Target, an IscU-like protein from Pseudomonas: MLSELYSSKIREFAERSLPTPQCEPTAETSLENIFCGDRVTIRVSLRDGVYRDLNGSVDGCLLCRAAMAWLLKNGEGLAPEAAMRLLADVSAFLEGGLAAVDMPWHELEMFSPLIAHRSRRKCVLLPFKALAQVGQARQS

Starting binder, a nanobody of 114 residues: QVQLVETGGGLVQPGGSLRLSCTASGFPVFYFIMTWYRQAPGKQRELVAVIEALSDDTNYTDSVRGRFTISRDNTKNMVYLQMNSLKPEDTAVYYCNVAGRDSWGQGTQVTVSS

Backbone model:
Amino acid sequence: MLSELYSSKIREFAERSLPTPQCEPTAETSLENIFCGDRVTIRVSLRDGVYRDLNGSVDGCLLCRAAMAWLLKNGEGLAPEAAMRLLADVSAFLEGGLAAVDMPWHELEMFSPLIAHRSRRKCVLLPFKALAQVGQARQS
Amino acid sequence: QVQLVETGGGLVQPGGSLRLSCTASGFPVFYFIMTWYRQAPGKQRELVAVIEALSDDTNYTDSVRGRFTISRDNTKNMVYLQMNSLKPEDTAVYYCNVAGRDSWGQGTQVTVSS
Repeated sequence: MLSELYSSKIREFAERSLPTPQCEPTAETSLENIFCGDRVTIRVSLRDGVYRDLNGSVDGCLLCRAAMAWLLKNGEGLAPEAAMRLLADVSAFLEGGLAAVDMPWHELEMFSPLIAHRSRRKCVLLPFKALAQVGQARQS
Repeated sequence: QVQLVETGGGLVQPGGSLRLSCTASGFPVFYFIMTWYRQAPGKQRELVAVIEALSDDTNYTDSVRGRFTISRDNTKNMVYLQMNSLKPEDTAVYYCNVAGRDSWGQGTQVTVSS
């Protein structure tokens, strides 16, 4: 049932160490999926309009941890708008795969089994939601 | 892995043109603010041109405005710098980069001389 969901690529990402903070963050967001108990915290220094020193923590399932590790590796340098676009594109990918969206982030195809497992999509989306939300806390 | 490879530099006469290319791998350039910097011998690296994430909005340092054009091809995952009306003071190593990341490629040398 879940053998596709626990591919070697997903396990590899889920076991990676998350970045450690190097300076005081300018924004922080914590989100929880109350149905499964996954929790993520994302901290960032928003400088010159982009995310710097992106770090955080996760307490969750293998999928949530893999998504978090991927995101903290690849999210450095994104502007808040691009983080929102990334969330939208991942959401579309989980709904309908590459037929539904041009997904240039090829490593995220490791989550393609979730197209058939709708109940687990929230595990993957939680870190992306947190990254998009942390940039919205920024004042104009 | 994140890699940026600059090409297209060379020796050119004043008033000439060159087009620099930046090939990106490991990430899609569309999602990032992409930049060109340059560094002349004995000087600090300076920002030359910017293209915004998600759009074609651009900006330039004053000394190149009107002469240089930054652009992006999302299908090829490449960023370009078209350099026209080149001057000797444009002589430098040119670097492509992603805003917010501190890794730099080897750059490409542009030399403008008679």

The site spans the target's Asp48, strand residues Val50 and Arg52, a stretch of helix and loop from Lys73 to Asp89, and loop residues Pro104 and Trp105. The nanobody meets it with its binding loops, CDR1, CDR2 and CDR3. Numbering is sequential along each chain and follows no antibody scheme. All structures and changes in binding here are predictions, not measurements.

## Trial 1: positions 54 and 100

The binder's Leu54, in CDR2, rests against target Glu81, Ala82 and Arg85, while the backbone of Gly100, in CDR3, hydrogen-bonds to target Arg52. Would you keep or drop a variant taking leucine 54 to valine and glycine 100 to leucine?

Keep it; predicted binding improves, and both replacements carry forward. Val54 retains Ala82 and Arg85. Leu100 covers target Val50, Arg52, Glu76 and Gly77, which may offset the loss of its backbone bond and of binder Arg101's bond to Glu76.

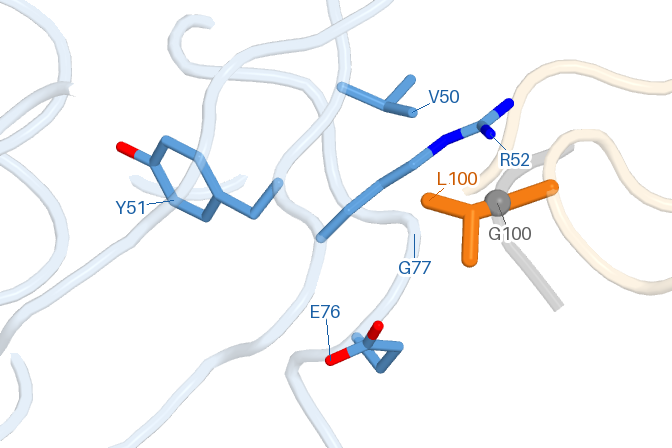
Glycine 100 to leucine, with the old side chain gray, the new one orange, and target Val50, Arg52, Glu76 and Gly77 blue. Dashes in these pictures mark polar contacts in a single prediction; the description keeps to bonds found in a majority of the models.

## Trial 2: position 54

Val54 touches target Ala82 and Arg85. In what direction, if any, would valine 54 to leucine move binding?

Predicted binding stays about level, so valine remains. Leucine regains target Glu81 to no clear benefit, which suggests Leu100 supplied the previous gain.

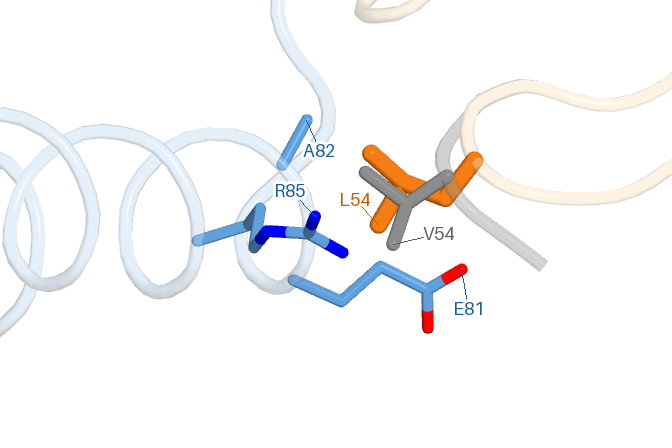
Valine 54 to leucine, beside target Glu81, Ala82 and Arg85.

## Trial 3: positions 31 and 32

In CDR1, Tyr31 lies against target Arg85, Leu86, Pro104 and Trp105 and hydrogen-bonds to Asp89. Phe32 meets target Gly77, Leu78 and Trp105. Do tyrosine 31 to arginine and phenylalanine 32 to tyrosine make a tighter or looser binder than the best design so far?

Far looser, by prediction, and the variant cannot be placed reliably. Disturbing these rings may undo a hydrophobic anchor, though neither replacement can be blamed separately.

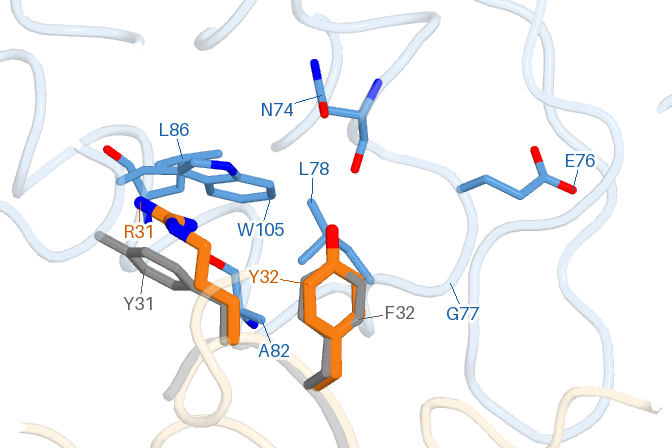
Tyrosine 31 to arginine and phenylalanine 32 to tyrosine, overlaid on the earlier pose near target Leu78, Leu86 and Trp105.

## Trial 4: positions 28 and 30

Also in CDR1, Pro28 sits against target Pro104 and Trp105, and Phe30 against Arg85. Does binding get worse or better with proline 28 to isoleucine and phenylalanine 30 to tyrosine?

Much worse, the prediction says. Ile28 keeps proline's partners, Tyr30 hydrogen-bonds to Arg85, and Tyr31 gains target Ala82. These contacts don't explain the drop; losing proline's backbone rigidity might.

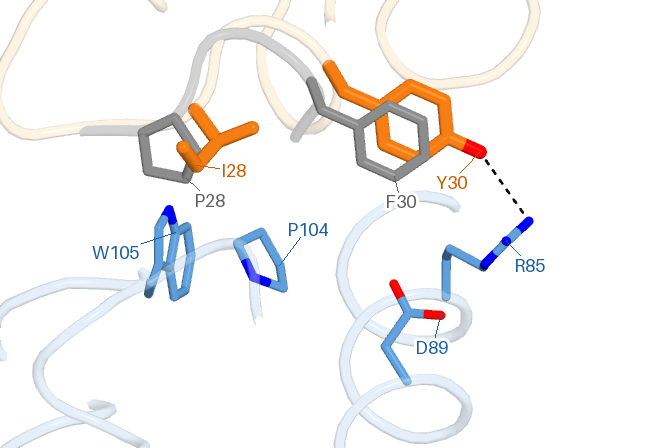
Proline 28 to isoleucine and phenylalanine 30 to tyrosine, near target Arg85, Pro104 and Trp105.

## Trial 5: positions 30 and 31

Phe30 leans on target Arg85, and Tyr31 links to target Asp89 from its hydrophobic seat. Are phenylalanine 30 to proline and tyrosine 31 to phenylalanine worth keeping?

Drop them; predicted binding suffers badly. Pro30 makes no lasting contact, and Phe31 keeps the seat but lacks the hydroxyl that bonds to Asp89. Either loss could matter.

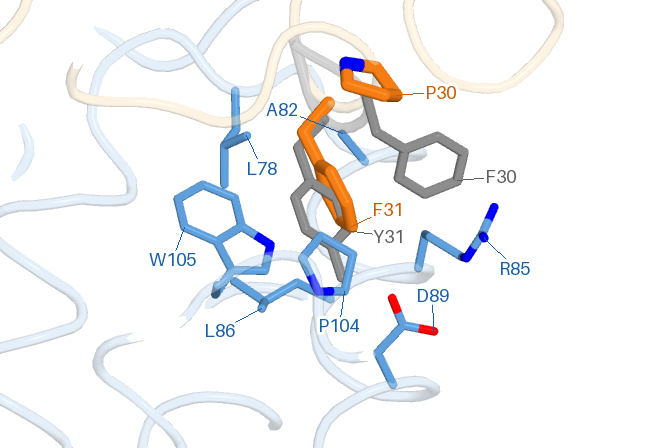
Phenylalanine 30 to proline and tyrosine 31 to phenylalanine, near target Arg85, Leu86 and Asp89.

## Trial 6: positions 56 and 100

Asp56, in CDR2, has no stable partner, while Leu100 covers target Val50, Arg52, Glu76 and Gly77. Which way would aspartate 56 to asparagine and leucine 100 to glycine move binding?

Upward, by prediction, and both carry forward. Asn56 still has no partner and Gly100 only grazes leucine's patch, but binder Arg101 recovers its bond to the backbone of target Glu76. That bond or the removal of a negative charge may help. Since leucine looked useful earlier, glycine cannot simply take the credit.

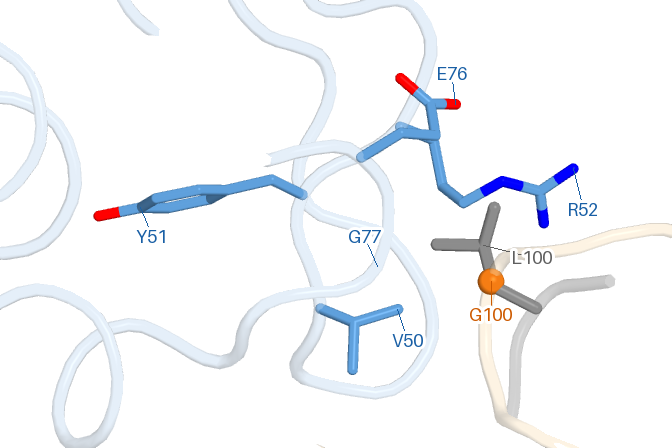
Leucine 100 to glycine, beside target Val50, Arg52, Glu76 and Gly77.

## Trial 7: positions 28 and 100

Pro28 contacts target Pro104 and Trp105, and Gly100 skims the patch around target Arg52. Is binding tighter or looser with proline 28 to asparagine and glycine 100 to asparagine?

It is predicted to be much looser. Asn28 loses Pro104 and Asn100 only brushes Arg52, although binder Ala99 gains a backbone bond to Arg52 and contact with Gly77. A polar amide may suit the nonpolar Pro104 and Trp105 poorly.

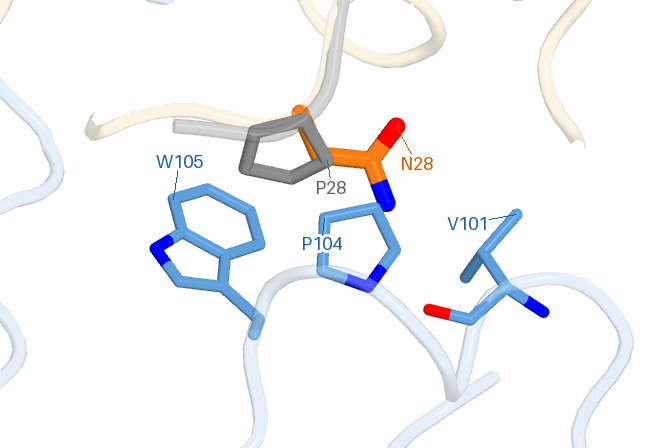
Proline 28 to asparagine, near target Pro104 and Trp105.

## Trial 8: positions 100 and 101

Beside the lightly engaged Gly100, the binder's Arg101 hydrogen-bonds to the backbone of target Asn74 and Glu76. Can you tell whether glycine 100 to asparagine and arginine 101 to glutamate make binding worse or better?

Worse, by prediction. Asn100 grazes target Asp48 and Arg52, Glu101 grazes Arg52, and binder Ala99 again engages Arg52 and Gly77. Glutamate's side chain cannot donate hydrogen bonds to backbone oxygens as arginine's can, a plausible part of the cost.

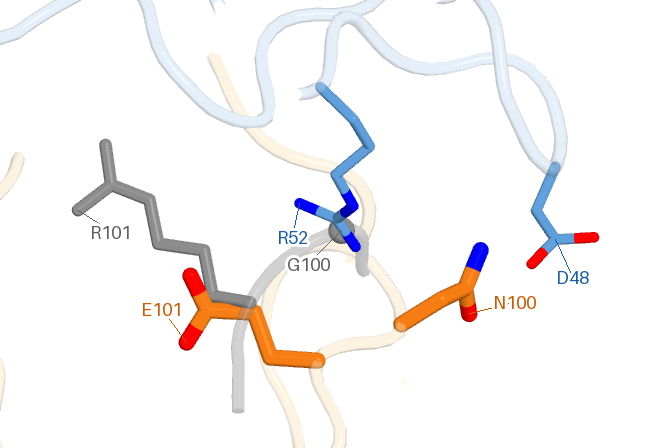
Glycine 100 to asparagine and arginine 101 to glutamate near target Asp48 and Arg52, with the old binder overlaid on the new pose.

## Trial 9: position 30

Phe30 lies along target Arg85. Would you keep phenylalanine 30 to tryptophan or drop it?

Drop it; computed binding falls sharply. Trp30 still lies along Arg85, so the contacts offer no explanation. The larger ring may fit the binder's loop less well.

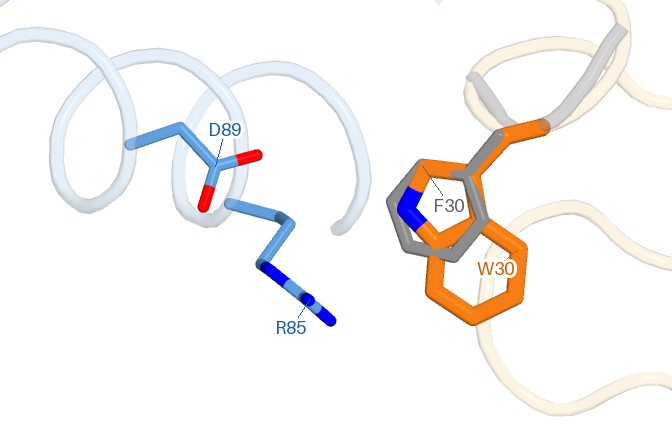
Phenylalanine 30 to tryptophan, near target Arg85 and Asp89.

## Trial 10: position 28

Pro28 nestles against target Pro104 and Trp105. Where, if anywhere, would proline 28 to arginine take binding?

Steeply downward, in the prediction. Arg28 touches the same pair, but binder Arg101 loses its bond to target Glu76. Every replacement tried here gives up proline's ring, which probably holds CDR1 in shape.

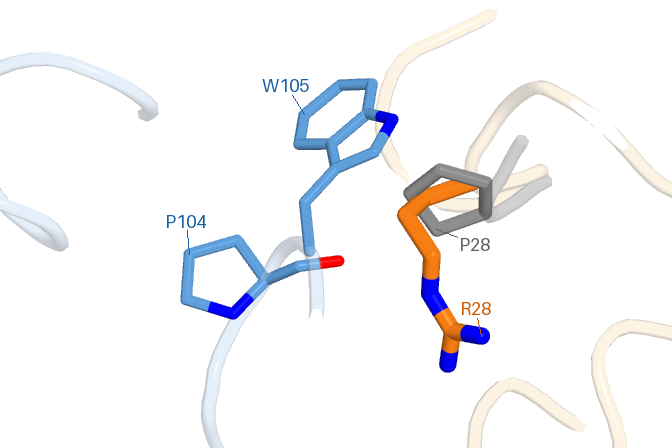
Proline 28 to arginine, beside target Pro104 and Trp105.

## Trial 11: position 31

Tyr31 sits among target Arg85, Leu86, Pro104 and Trp105, bonded to Asp89. Does tyrosine 31 to leucine give a tighter or looser binder?

Far looser is the prediction, with no dependable placement on the target. Hydrophobicity alone seems insufficient, as leucine has neither the flat ring nor the hydroxyl.

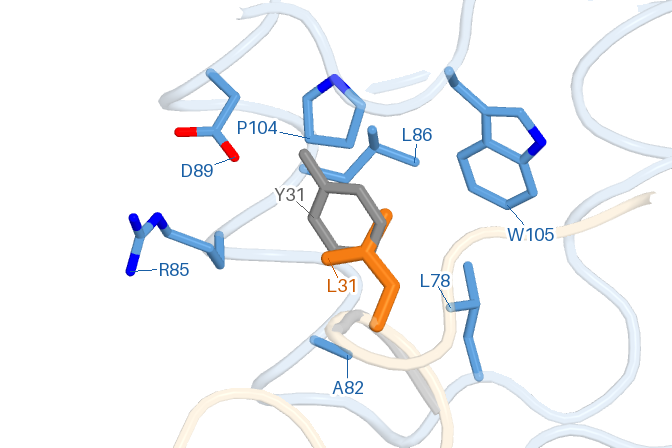
Tyrosine 31 to leucine, overlaid on the earlier pose near target Leu86, Asp89 and Trp105.

## Trial 12: positions 30 and 31

Phe30 and Tyr31 both touch target Arg85, with Tyr31 also spanning Leu86, Asp89, Pro104 and Trp105. Is binding worse or better with phenylalanine 30 to arginine and tyrosine 31 to asparagine?

Much worse, as computed, and the pose is uncertain. Arg30 might repel Arg85, while asparagine is probably too small and polar to fill tyrosine's place.

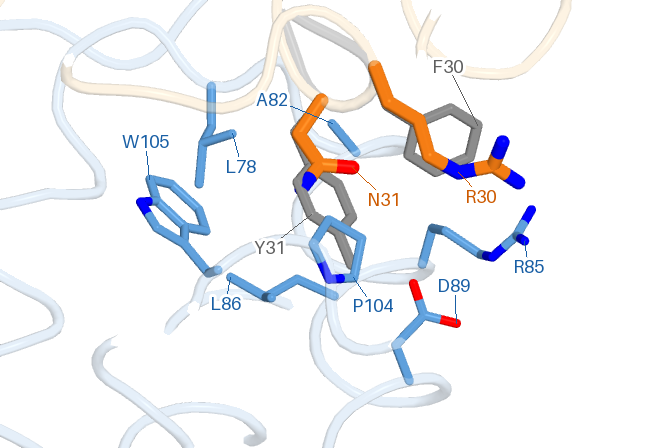
Phenylalanine 30 to arginine and tyrosine 31 to asparagine, overlaid on the earlier pose near target Arg85, Asp89 and Trp105.

## Trial 13: positions 32 and 54

Phe32 meets target Gly77, Leu78 and Trp105, and Val54 meets Ala82 and Arg85. Should phenylalanine 32 to isoleucine and valine 54 to glutamine stay or go?

They go; predicted binding weakens greatly, and no trustworthy pose emerges. Losing a flat ring or making a nonpolar contact polar could each be responsible.

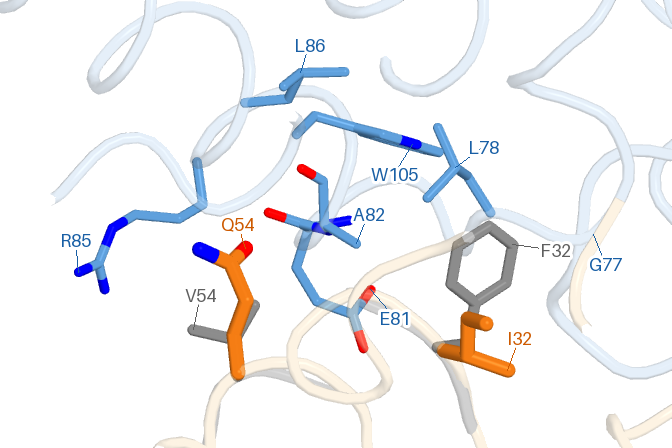
Phenylalanine 32 to isoleucine and valine 54 to glutamine, overlaid on the earlier pose near target Leu78, Ala82 and Trp105.

## Trial 14: positions 28 and 53

Pro28 adjoins target Pro104 and Trp105, while Ala53, in CDR2, just brushes target Ala82. In what direction would proline 28 to phenylalanine and alanine 53 to lysine move binding?

Far downward, by prediction, with the binder's position unresolved. Both side chains grow, so crowding may add to the loss of proline's rigidity.

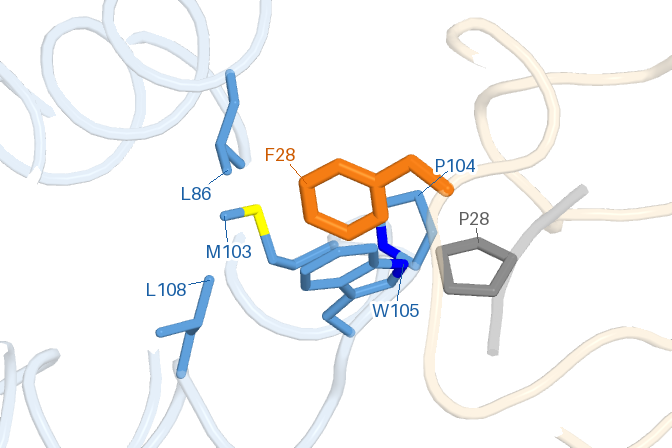
Proline 28 to phenylalanine, near target Leu86, Pro104 and Trp105.

## Trial 15: positions 30 and 53

Phe30 rests on target Arg85, and Ala53 skims Ala82. Against the best design so far, is binding tighter or looser with phenylalanine 30 to tyrosine and alanine 53 to valine?

Looser, as modelled. Tyr30 adds a hydrogen bond to Arg85 and reaches target Pro104, while Val53 presses on target Glu81 and Ala82. However, binder Val54 loses Ala82 and Arg101 loses its Glu76 bond, so the new contacts may displace more useful ones.

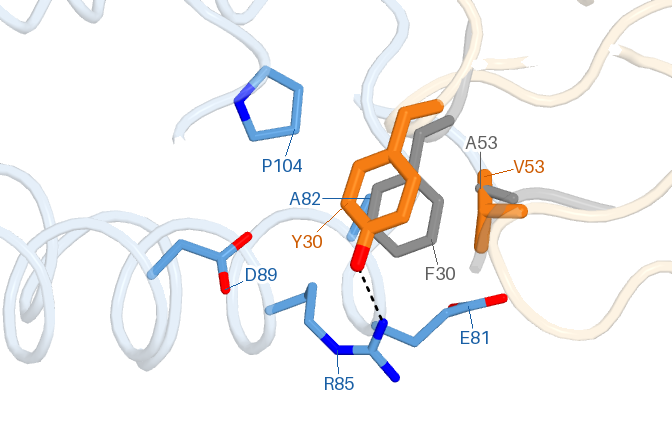
Phenylalanine 30 to tyrosine and alanine 53 to valine, near target Glu81, Ala82, Arg85 and Pro104.

## Trial 16: position 32

Phe32 fits against target Gly77, Leu78 and Trp105. Can you tell whether phenylalanine 32 to tyrosine alone worsens or improves binding?

It worsens predicted binding greatly, even though Tyr32 keeps those partners and hydrogen-bonds to the backbone of target Asn74. The contacts don't account for this; burying a hydroxyl may cost more than the bond repays.

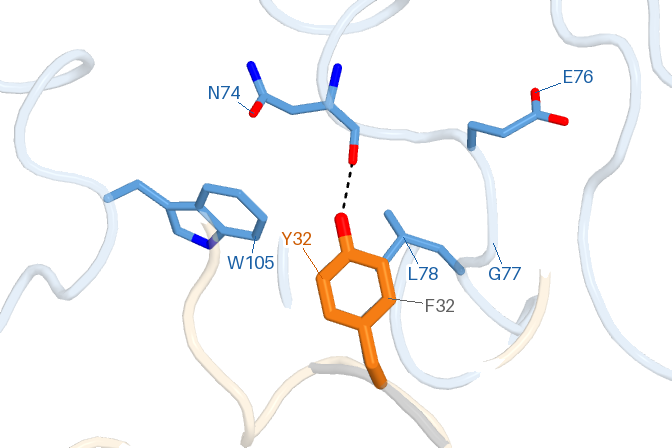
Phenylalanine 32 to tyrosine, near target Asn74, Gly77, Leu78 and Trp105.

## Trial 17: positions 28 and 54

Pro28 touches target Pro104 and Trp105, and Val54 touches Ala82 and Arg85. Would you keep or drop proline 28 to isoleucine with valine 54 to alanine?

Drop them; predicted binding falls a long way, and the pose is unreliable. Losing proline is again a suspect, though alanine may also cover too little of the target's helix.

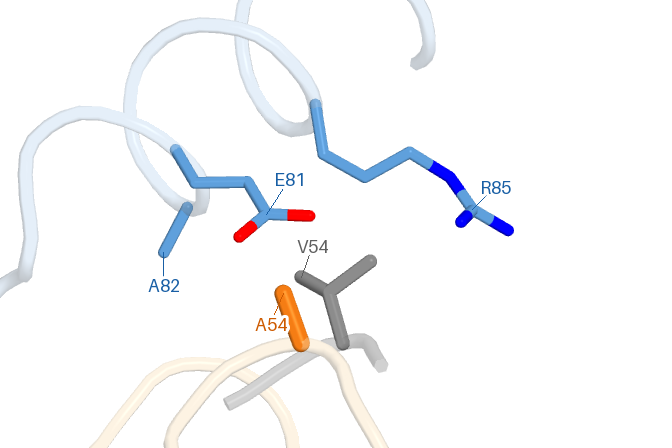
Valine 54 to alanine, near target Glu81, Ala82 and Arg85.

## Trial 18: position 99

Ala99, in CDR3, lightly touches target Val50 and Gly77. Which way, if any, would alanine 99 to arginine move binding?

Upward, by prediction, and the replacement is kept. Arg99 lies against target Asp48 and Val50 and hydrogen-bonds to the backbone of Asp48. Its long side chain probably fills unused space while bringing a positive charge near an acidic residue.

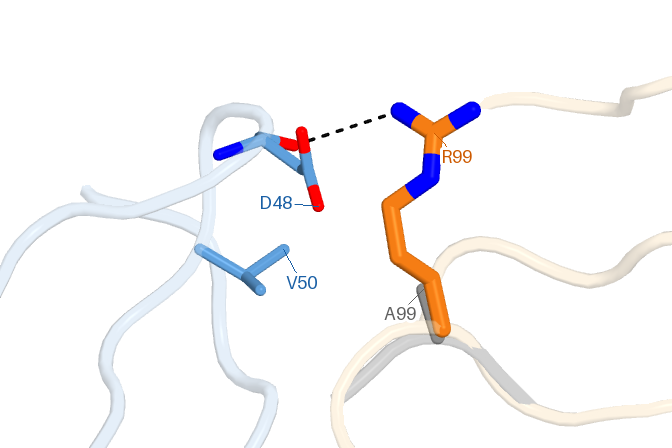
Alanine 99 to arginine, beside target Asp48 and Val50.

## What does this target want from a binder?

The best design overall comes from trial 18 and carries leucine 54 to valine, aspartate 56 to asparagine and alanine 99 to arginine. It is predicted to bind far better than the start, with a confidently modelled interface.

Final sequence: QVQLVETGGGLVQPGGSLRLSCTASGFPVFYFIMTWYRQAPGKQRELVAVIEAVSNDTNYTDSVRGRFTISRDNTKNMVYLQMNSLKPEDTAVYYCNVRGRDSWGQGTQVTVSS

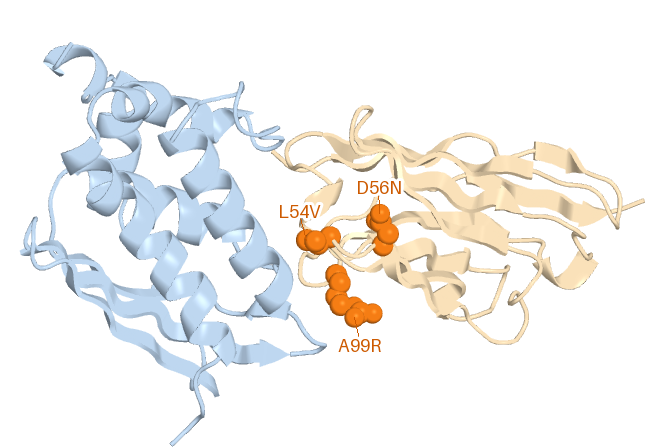
The final complex, with the target pale blue, the binder pale orange and the side chains that differ from the start as orange spheres.

The predictions favor leaving the binder's CDR1 intact. That means rigid Pro28 against target Pro104 and Trp105, Phe30 along Arg85, Tyr31 with its ring by Leu86 and Trp105 and its hydroxyl on Asp89, and nonpolar Phe32 against Gly77, Leu78 and Trp105. Binder Ile33, never varied, contacts target Val50.

In CDR2, they favor valine or leucine at 54, against target Ala82 and Arg85. The case for a small Ala53 and a neutral Asn56 rests only on paired replacements. In CDR3, they favor long, positive hydrogen-bond donors: Arg99 for the backbone of target Asp48, and Arg101 for that of Asn74 and Glu76. Between them, Gly100 bonds through its backbone to target Arg52, although leucine also does well there.

The predictions argue against replacing CDR1's proline or aromatic rings, even with close relatives, and against pairing Asn100 with Glu101. They also caution against valuing an extra hydrogen bond for its own sake, since variants that gain one at position 30 or 32 still fare worse.